# Side-chain swaps in a minibinder against a GFA family protein

The surface this binder covers, on a GFA family protein from Pseudomonadota, is a patchwork of loops and strands. Prolines, a methionine and a tryptophan offer nonpolar surface, with glutamates and glutamines scattered among them.

Target sequence: MSKYTGSCHCGGVRFAIETEAPLGPYFRCNCSLCSRKSAVMGAAPRAALRITAGEELISTYTWNTGEAQHYFCKRCGIYTHHVMRGETQTVGLNMACIDGFDVFSLGDVPVGNGRQEWSVVEGRAS

The starting binder, 81 residues long and mostly helical: GGHSPKAILAAYTTLFAQIMYLLGKRGMVLRMSREDFEEFKRELRELAEEAAGASWEEVERMAEEFLERFARKLRERRAAQ

Structure prediction before any mutation:
Amino acid sequence: MSKYTGSCHCGGVRFAIETEAPLGPYFRCNCSLCSRKSAVMGAAPRAALRITAGEELISTYTWNTGEAQHYFCKRCGIYTHHVMRGETQTVGLNMACIDGFDVFSLGDVPVGNGRQEWSVVEGRAS
Amino acid sequence: GGHSPKAILAAYTTLFAQIMYLLGKRGMVLRMSREDFEEFKRELRELAEEAAGASWEEVERMAEEFLERFARKLRERRAAQ
Repeated sequence: MSKYTGSCHCGGVRFAIETEAPLGPYFRCNCSLCSRKSAVMGAAPRAALRITAGEELISTYTWNTGEAQHYFCKRCGIYTHHVMRGETQTVGLNMACIDGFDVFSLGDVPVGNGRQEWSVVEGRAS
Repeated sequence: GGHSPKAILAAYTTLFAQIMYLLGKRGMVLRMSREDFEEFKRELRELAEEAAGASWEEVERMAEEFLERFARKLRERRAAQ
């Protein structure tokens, strides 16, 4: 069991993660939203994530069909975590928000193809 | 072996994240109906029971094998329509 803590930039939103899983692999994503966030992302079980301060500061952004719910601190604007609609057991993480984790020490971080990873075919490929 | 619900959920998360990573790295697209996606999640949860307690290298291999198998299943399903 590993324990992690993290926060947004202003410190208002704080969270803890306790999990047996690694938080990697680490990756970036080239979808419209992720290209603007420019975050190095990891993942954890959603049930392992606990907001420890500043729940009232958390804002949510959602876009397009098949979208994820992206959580930001409304005071400093920093994205901290997200969930995908339809897949609620996994939370994505902004690894730059994890205490003691240096995203710049990772070397090359692969770019995921978020524009094309999957789509629900009831409409069109996204 | 023995696997708690928490260990299985951890394995599921790791498998899911690894598949997302592989899709991006390879430039692959999985075109799935809603029914296909529910099947994908169900089968991945079943795999997670086996993956609980496995080494990181084994989980990576399991995720890759699952992705290749499921992608093939989807292609064959479309060809049969």

Every structure and outcome here is a computed prediction, with no affinity measurement behind it. Each variant makes one swap in the binder and is ranked against the template, meaning the best design so far.

## R34K

Q: Does R34K compromise recognition of the target?

A: No, predicted recognition is unaffected. Arg34, on the binder's second helix, has no steady contact with the target, and lysine only grazes the target's Val120. The swap preserves the positive charge and changes little else, and the starting design remains the template.

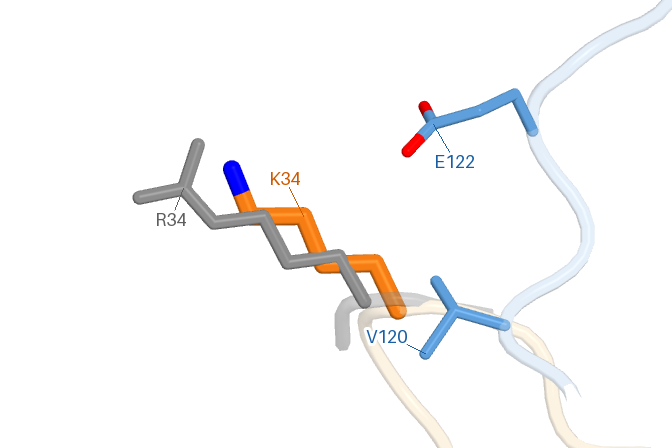
R34K near target Val120 and Glu122, with the old side chain in gray, the new one in orange and target residues in blue. These views use one predicted model apiece and draw its polar contacts as dashes; the description keeps to bonds found in a majority of the models.

## E38R

Q: Does E38R leave binding intact?

A: Yes, modelled binding is essentially untouched. Neither glutamate nor arginine engages the target from this second-helix position, which probably explains why reversing the charge matters so little. Elsewhere, binder Trp56 picks up a contact with target Glu20. The template stays as it is.

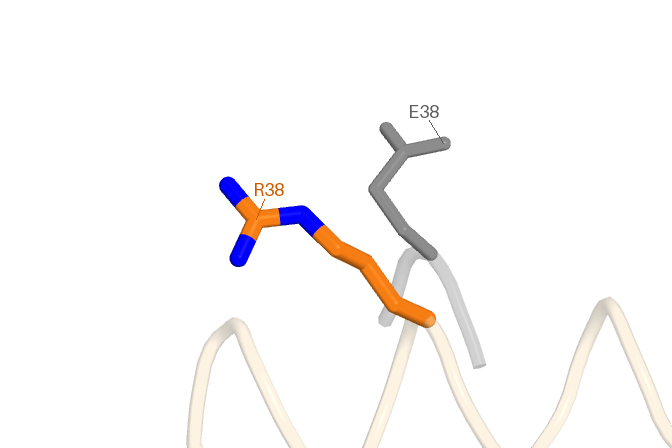
E38R, with no target residue close enough to be drawn.

## W56H

Q: Can you tell me if W56H compromises binding?

A: Binding is predicted to stay intact. Trp56, on the binder's third helix, rests against target Pro22 and Pro25, while the smaller histidine merely brushes Pro22. Binder Arg34 meanwhile gains a salt bridge to target Glu122, which may offset the lost packing. The swap is not carried forward.

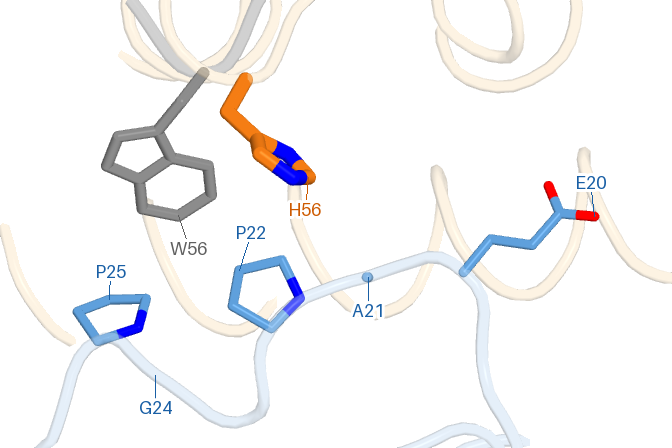
W56H beside the target loop that includes Glu20, Pro22 and Pro25.

## F16Y

Q: What's the call on F16Y: keep, cut, or indifferent?

A: Indifferent; computed binding is flat. Phe16, on the binder's first helix, sits against target Met84, Glu87 and Trp118. Tyrosine adds a hydroxyl and loses the Met84 contact, but the remaining ring packing appears to be enough. The template keeps phenylalanine.

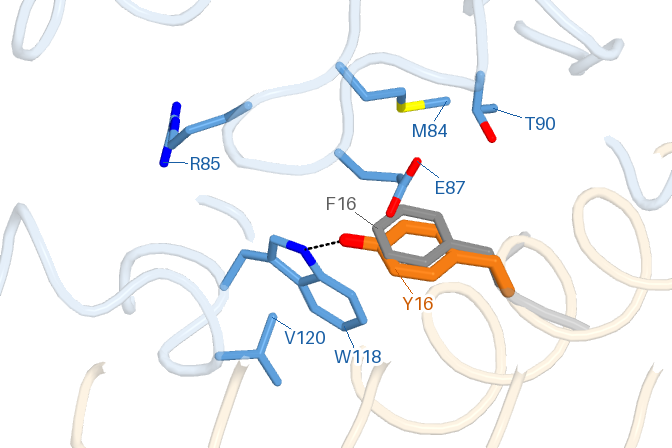
F16Y among target residues including Met84, Glu87 and Trp118.

## R31L

Q: Does R31L compromise recognition of the target?

A: No, recognition is expected to be about the same. Arg31, on the binder's strand, lies against target Val121, whereas leucine only skims target Val120 and Ser126. Neither the charge nor that packing seems important, and the template is unchanged.

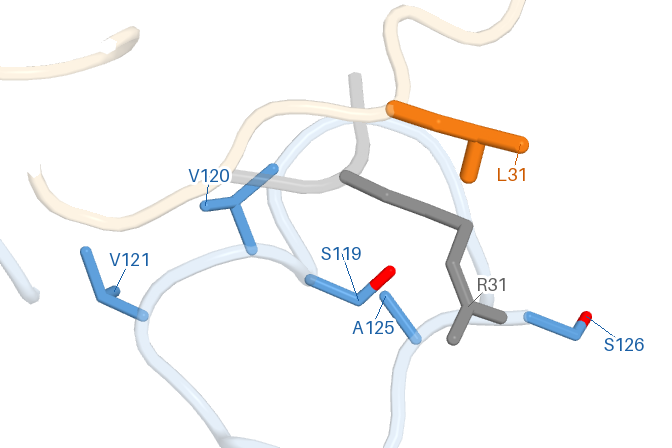
R31L with target residues including Val120, Val121 and Ser126.

## R31A

Q: Does R31A leave binding intact?

A: Yes, the prediction hardly moves. Alanine gives up the contact with target Val121 and makes no steady replacement. In the template, neighboring binder Met32 forms a backbone hydrogen bond with Val121, so this strand may need little help from the side chain at 31. That would fit the leucine result too. Arg31 stays.

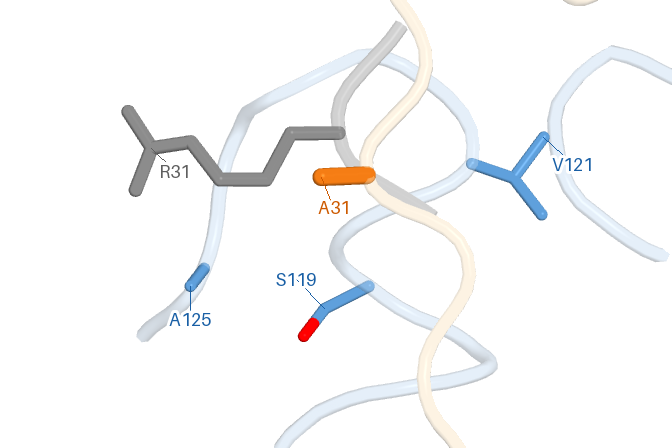
R31A near target Ser119, Val121 and Ala125.

## R34F

Q: Can you tell me whether R34F compromises binding?

A: Modelled binding holds steady. Like the arginine it replaces on the second helix, phenylalanine finds no lasting partner on the target. A hydrophobic ring presumably adds little without a surface to cover, and the swap is set aside.

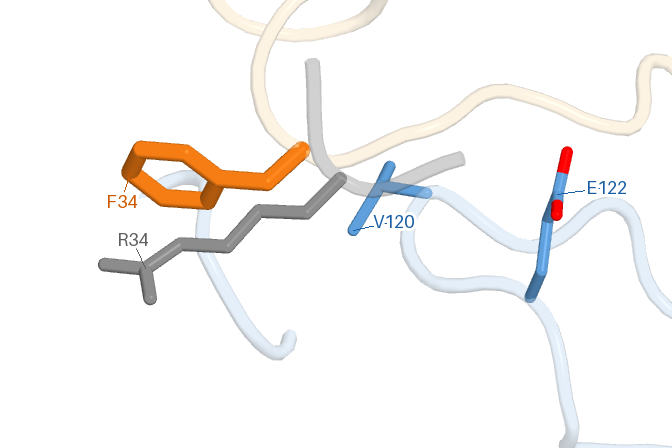
R34F with target Val120 and Glu122.

## A17G

Q: Keep, cut, or indifferent: where does A17G fall?

A: Cut; predicted binding worsens. Ala17, on the binder's first helix, lightly touches target Pro25 and Ala43. The glycine variant cannot be placed on the target with confidence, so its contacts are unknown. Glycine removes a methyl group and makes the backbone more flexible, which may loosen the helix that supplies much of the interface.

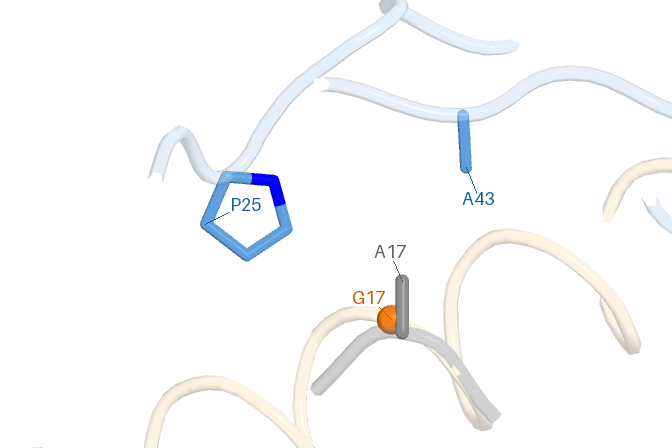
A17G beside target Pro25 and Ala43.

## K41L

Q: Does K41L compromise recognition of the target?

A: Yes, recognition is predicted to suffer. Lys41 reaches from the binder's second helix to hydrogen-bond with the backbone of target Gly86. Leucine's side chain cannot donate a hydrogen bond, and the variant yields no reliable bound arrangement. Losing that polar anchor is the likely cause, so the template retains lysine.

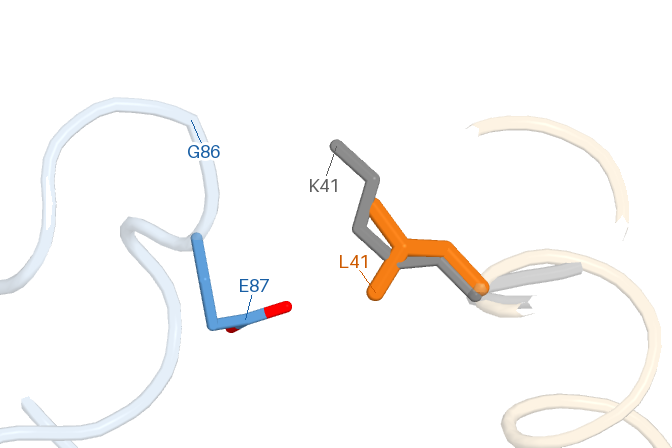
K41L laid onto the template's pose, near target Gly86 and Glu87.

## L23A

Q: Does L23A leave binding intact?

A: Yes, computed binding is essentially unchanged. Leu23, on the binder's first helix, leans on target Glu117, and the shorter alanine loses that contact. A hydrocarbon resting on a charged loop residue may contribute little to begin with. The starting design is still the template.

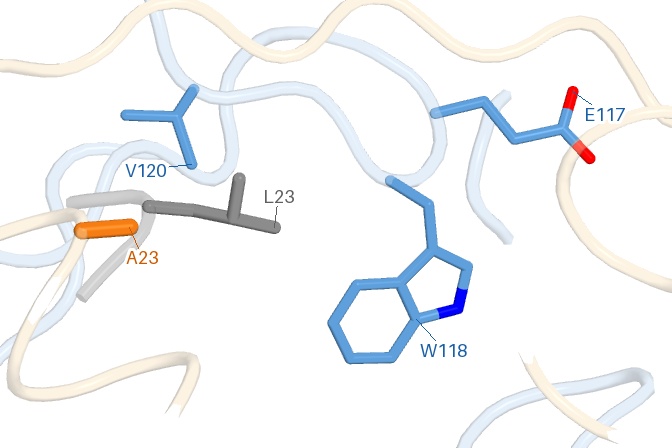
L23A with target Glu117, Trp118 and Val120.

## M20R

Q: Can you tell me if M20R compromises binding?

A: It doesn't; it strengthens predicted binding. Met20, on the binder's first helix, contacts only target Trp118. Arginine keeps that contact and also reaches target Phe27 and Met84. Its long chain and flat, positively charged tip suit aromatic neighbors, which plausibly explains the gain. This variant becomes the template.

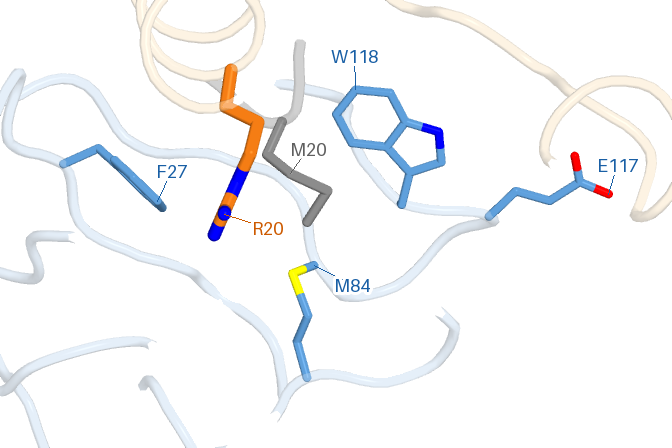
M20R among target Phe27, Met84, Glu117 and Trp118.

## T14F

Q: What's the call on T14F: keep, cut, or indifferent?

A: Keep; modelled binding improves. Thr14, on the binder's first helix, only grazes target Ala21 and Pro22, while phenylalanine lies across target Pro22, Gly24 and Pro25. Aromatic rings pair well with prolines, so the larger side chain probably covers this loop better. The template now carries T14F and M20R.

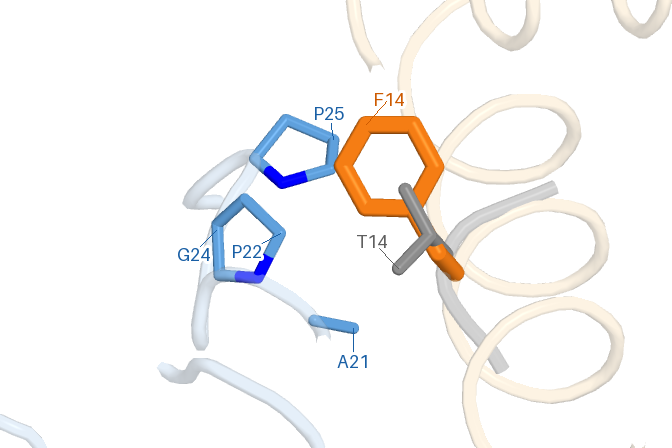
T14F beside target Ala21, Pro22, Gly24 and Pro25.

## T13V

Q: Does T13V compromise recognition of the target?

A: Yes, predicted recognition is severely compromised. Thr13, on the binder's first helix, nestles against the target strand at Ala43, Ala44 and Pro45. With valine, no trustworthy placement emerges. Valine is nearly the same size but has a methyl in place of the hydroxyl, suggesting that the hydroxyl matters, though the packing contacts don't show why. Thr13 stays.

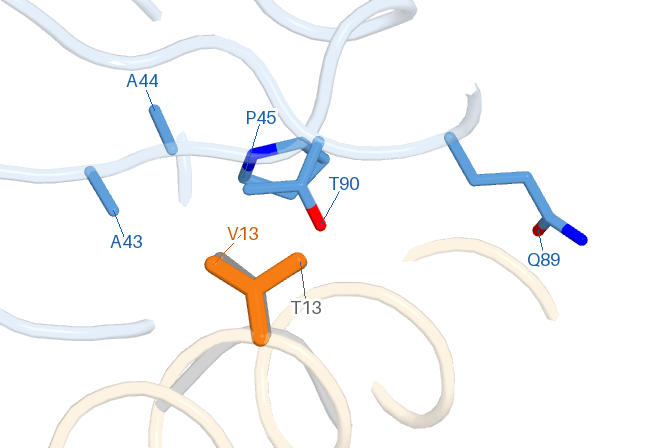
T13V laid onto the template's pose, with target Ala43, Ala44, Pro45, Gln89 and Thr90.

## F37D

Q: Does F37D leave binding intact?

A: No, it impairs computed binding. Phe37, on the binder's second helix, fits against target Gly86, Trp118 and Val120, whereas aspartate scarcely reaches Trp118. A short, charged side chain is likely a poor match for this largely nonpolar patch. The swap is dropped.

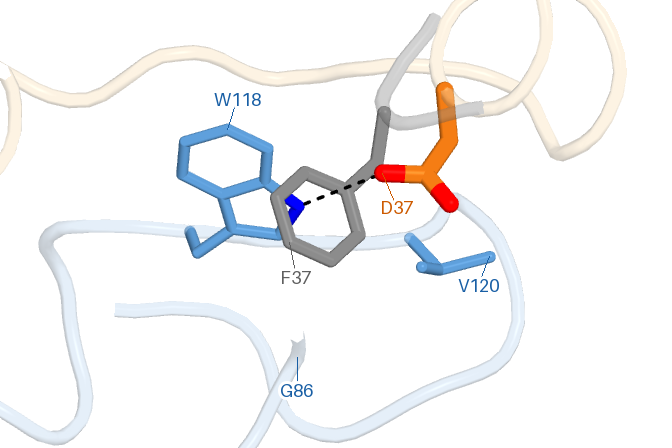
F37D near target Gly86, Trp118 and Val120.

## G24A

Q: Can you tell me whether G24A compromises binding?

A: It doesn't; binding is expected to strengthen. Gly24, on the binder's first helix, only brushes target Pro110, Val111 and Gly112. Alanine settles its methyl group onto Pro110 and may also steady the helix. Elsewhere, binder Val29 gains contact with target Glu117, while binder Met32 loses its backbone hydrogen bond to target Val121. G24A joins T14F and M20R in the template.

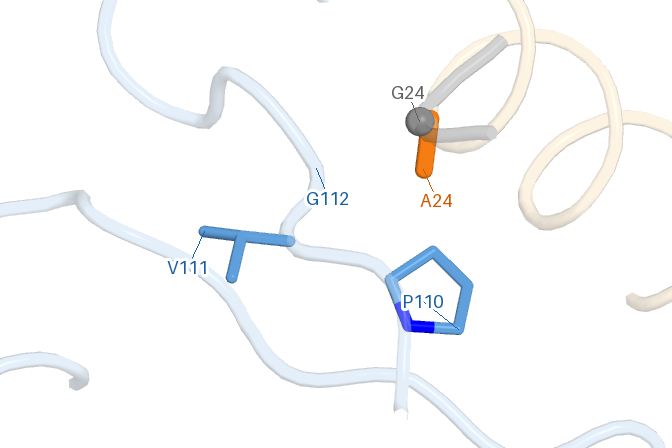
G24A beside target Pro110, Val111 and Gly112.

## A24S

Q: Keep, cut, or indifferent: where does A24S fall?

A: Cut; predicted binding worsens sharply. Serine retains alanine's packing against target Pro110 and even adds a hydrogen bond to the backbone of target Gly112, so the contacts don't explain the drop. One possibility is that stripping water from the hydroxyl costs more than the new bond returns, a price neither glycine nor alanine pays. The template keeps alanine.

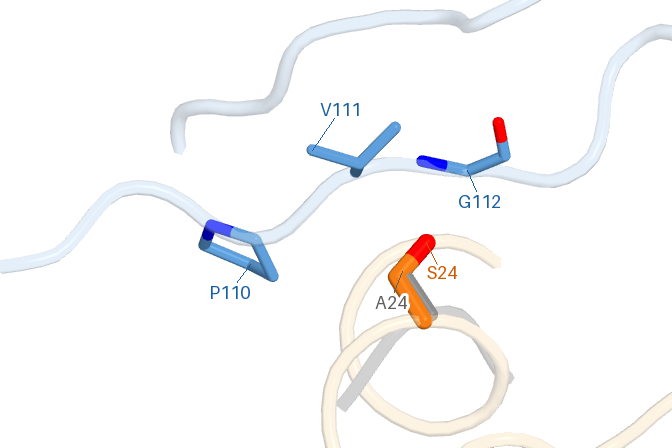
A24S with target Pro110, Val111 and Gly112.

## The design with T14F, M20R and G24A

The best design overall combines these three swaps. Its predicted binding ranks far above that of the starting design, and its interface is modelled with confidence.

Final sequence: GGHSPKAILAAYTFLFAQIRYLLAKRGMVLRMSREDFEEFKRELRELAEEAAGASWEEVERMAEEFLERFARKLRERRAAQ

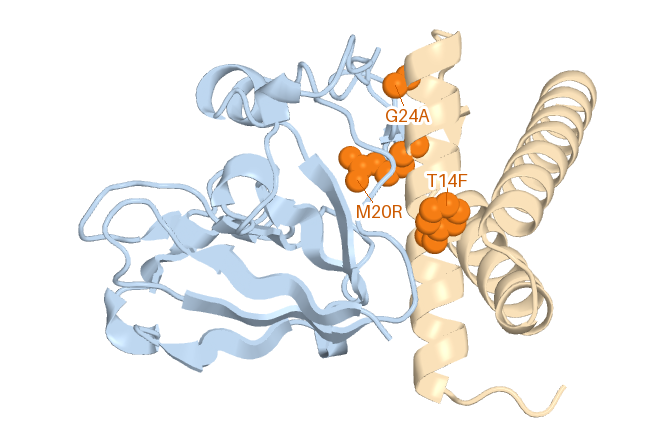
The whole final complex, with the target in pale blue, the binder in pale orange and the side chains changed by T14F, M20R and G24A as orange spheres.

## What this target wants from a binder

The predictions favor a first helix that carries most of the interface, with side chains matched to each patch. That means an aromatic ring at binder position 14 over target Pro22 and Pro25, and arginine at 20 against target Phe27, Met84 and Trp118. At binder position 16, phenylalanine and tyrosine serve about equally well.

The small residues on that helix matter too. The models prefer threonine to valine at 13, alanine to glycine at 17, and alanine to either glycine or serine at 24, facing target Pro110. On the binder's second helix, they favor hydrophobic Phe37 against target Trp118 and Val120, and Lys41 as a hydrogen-bond donor to the backbone of target Gly86. Binder Leu9, Tyr12, Tyr21, Val29 and Met32 also line the interface, but no variant tests them.

Binder positions 23, 31, 34, 38 and 56 tolerate the swaps tried in the starting design. What the predictions argue against is glycine at 17, an acid in place of the ring at 37, leucine in place of the donor at 41, and two changes that look harmless on paper: replacing the hydroxyl at 13 with a methyl, and adding a hydroxyl at 24.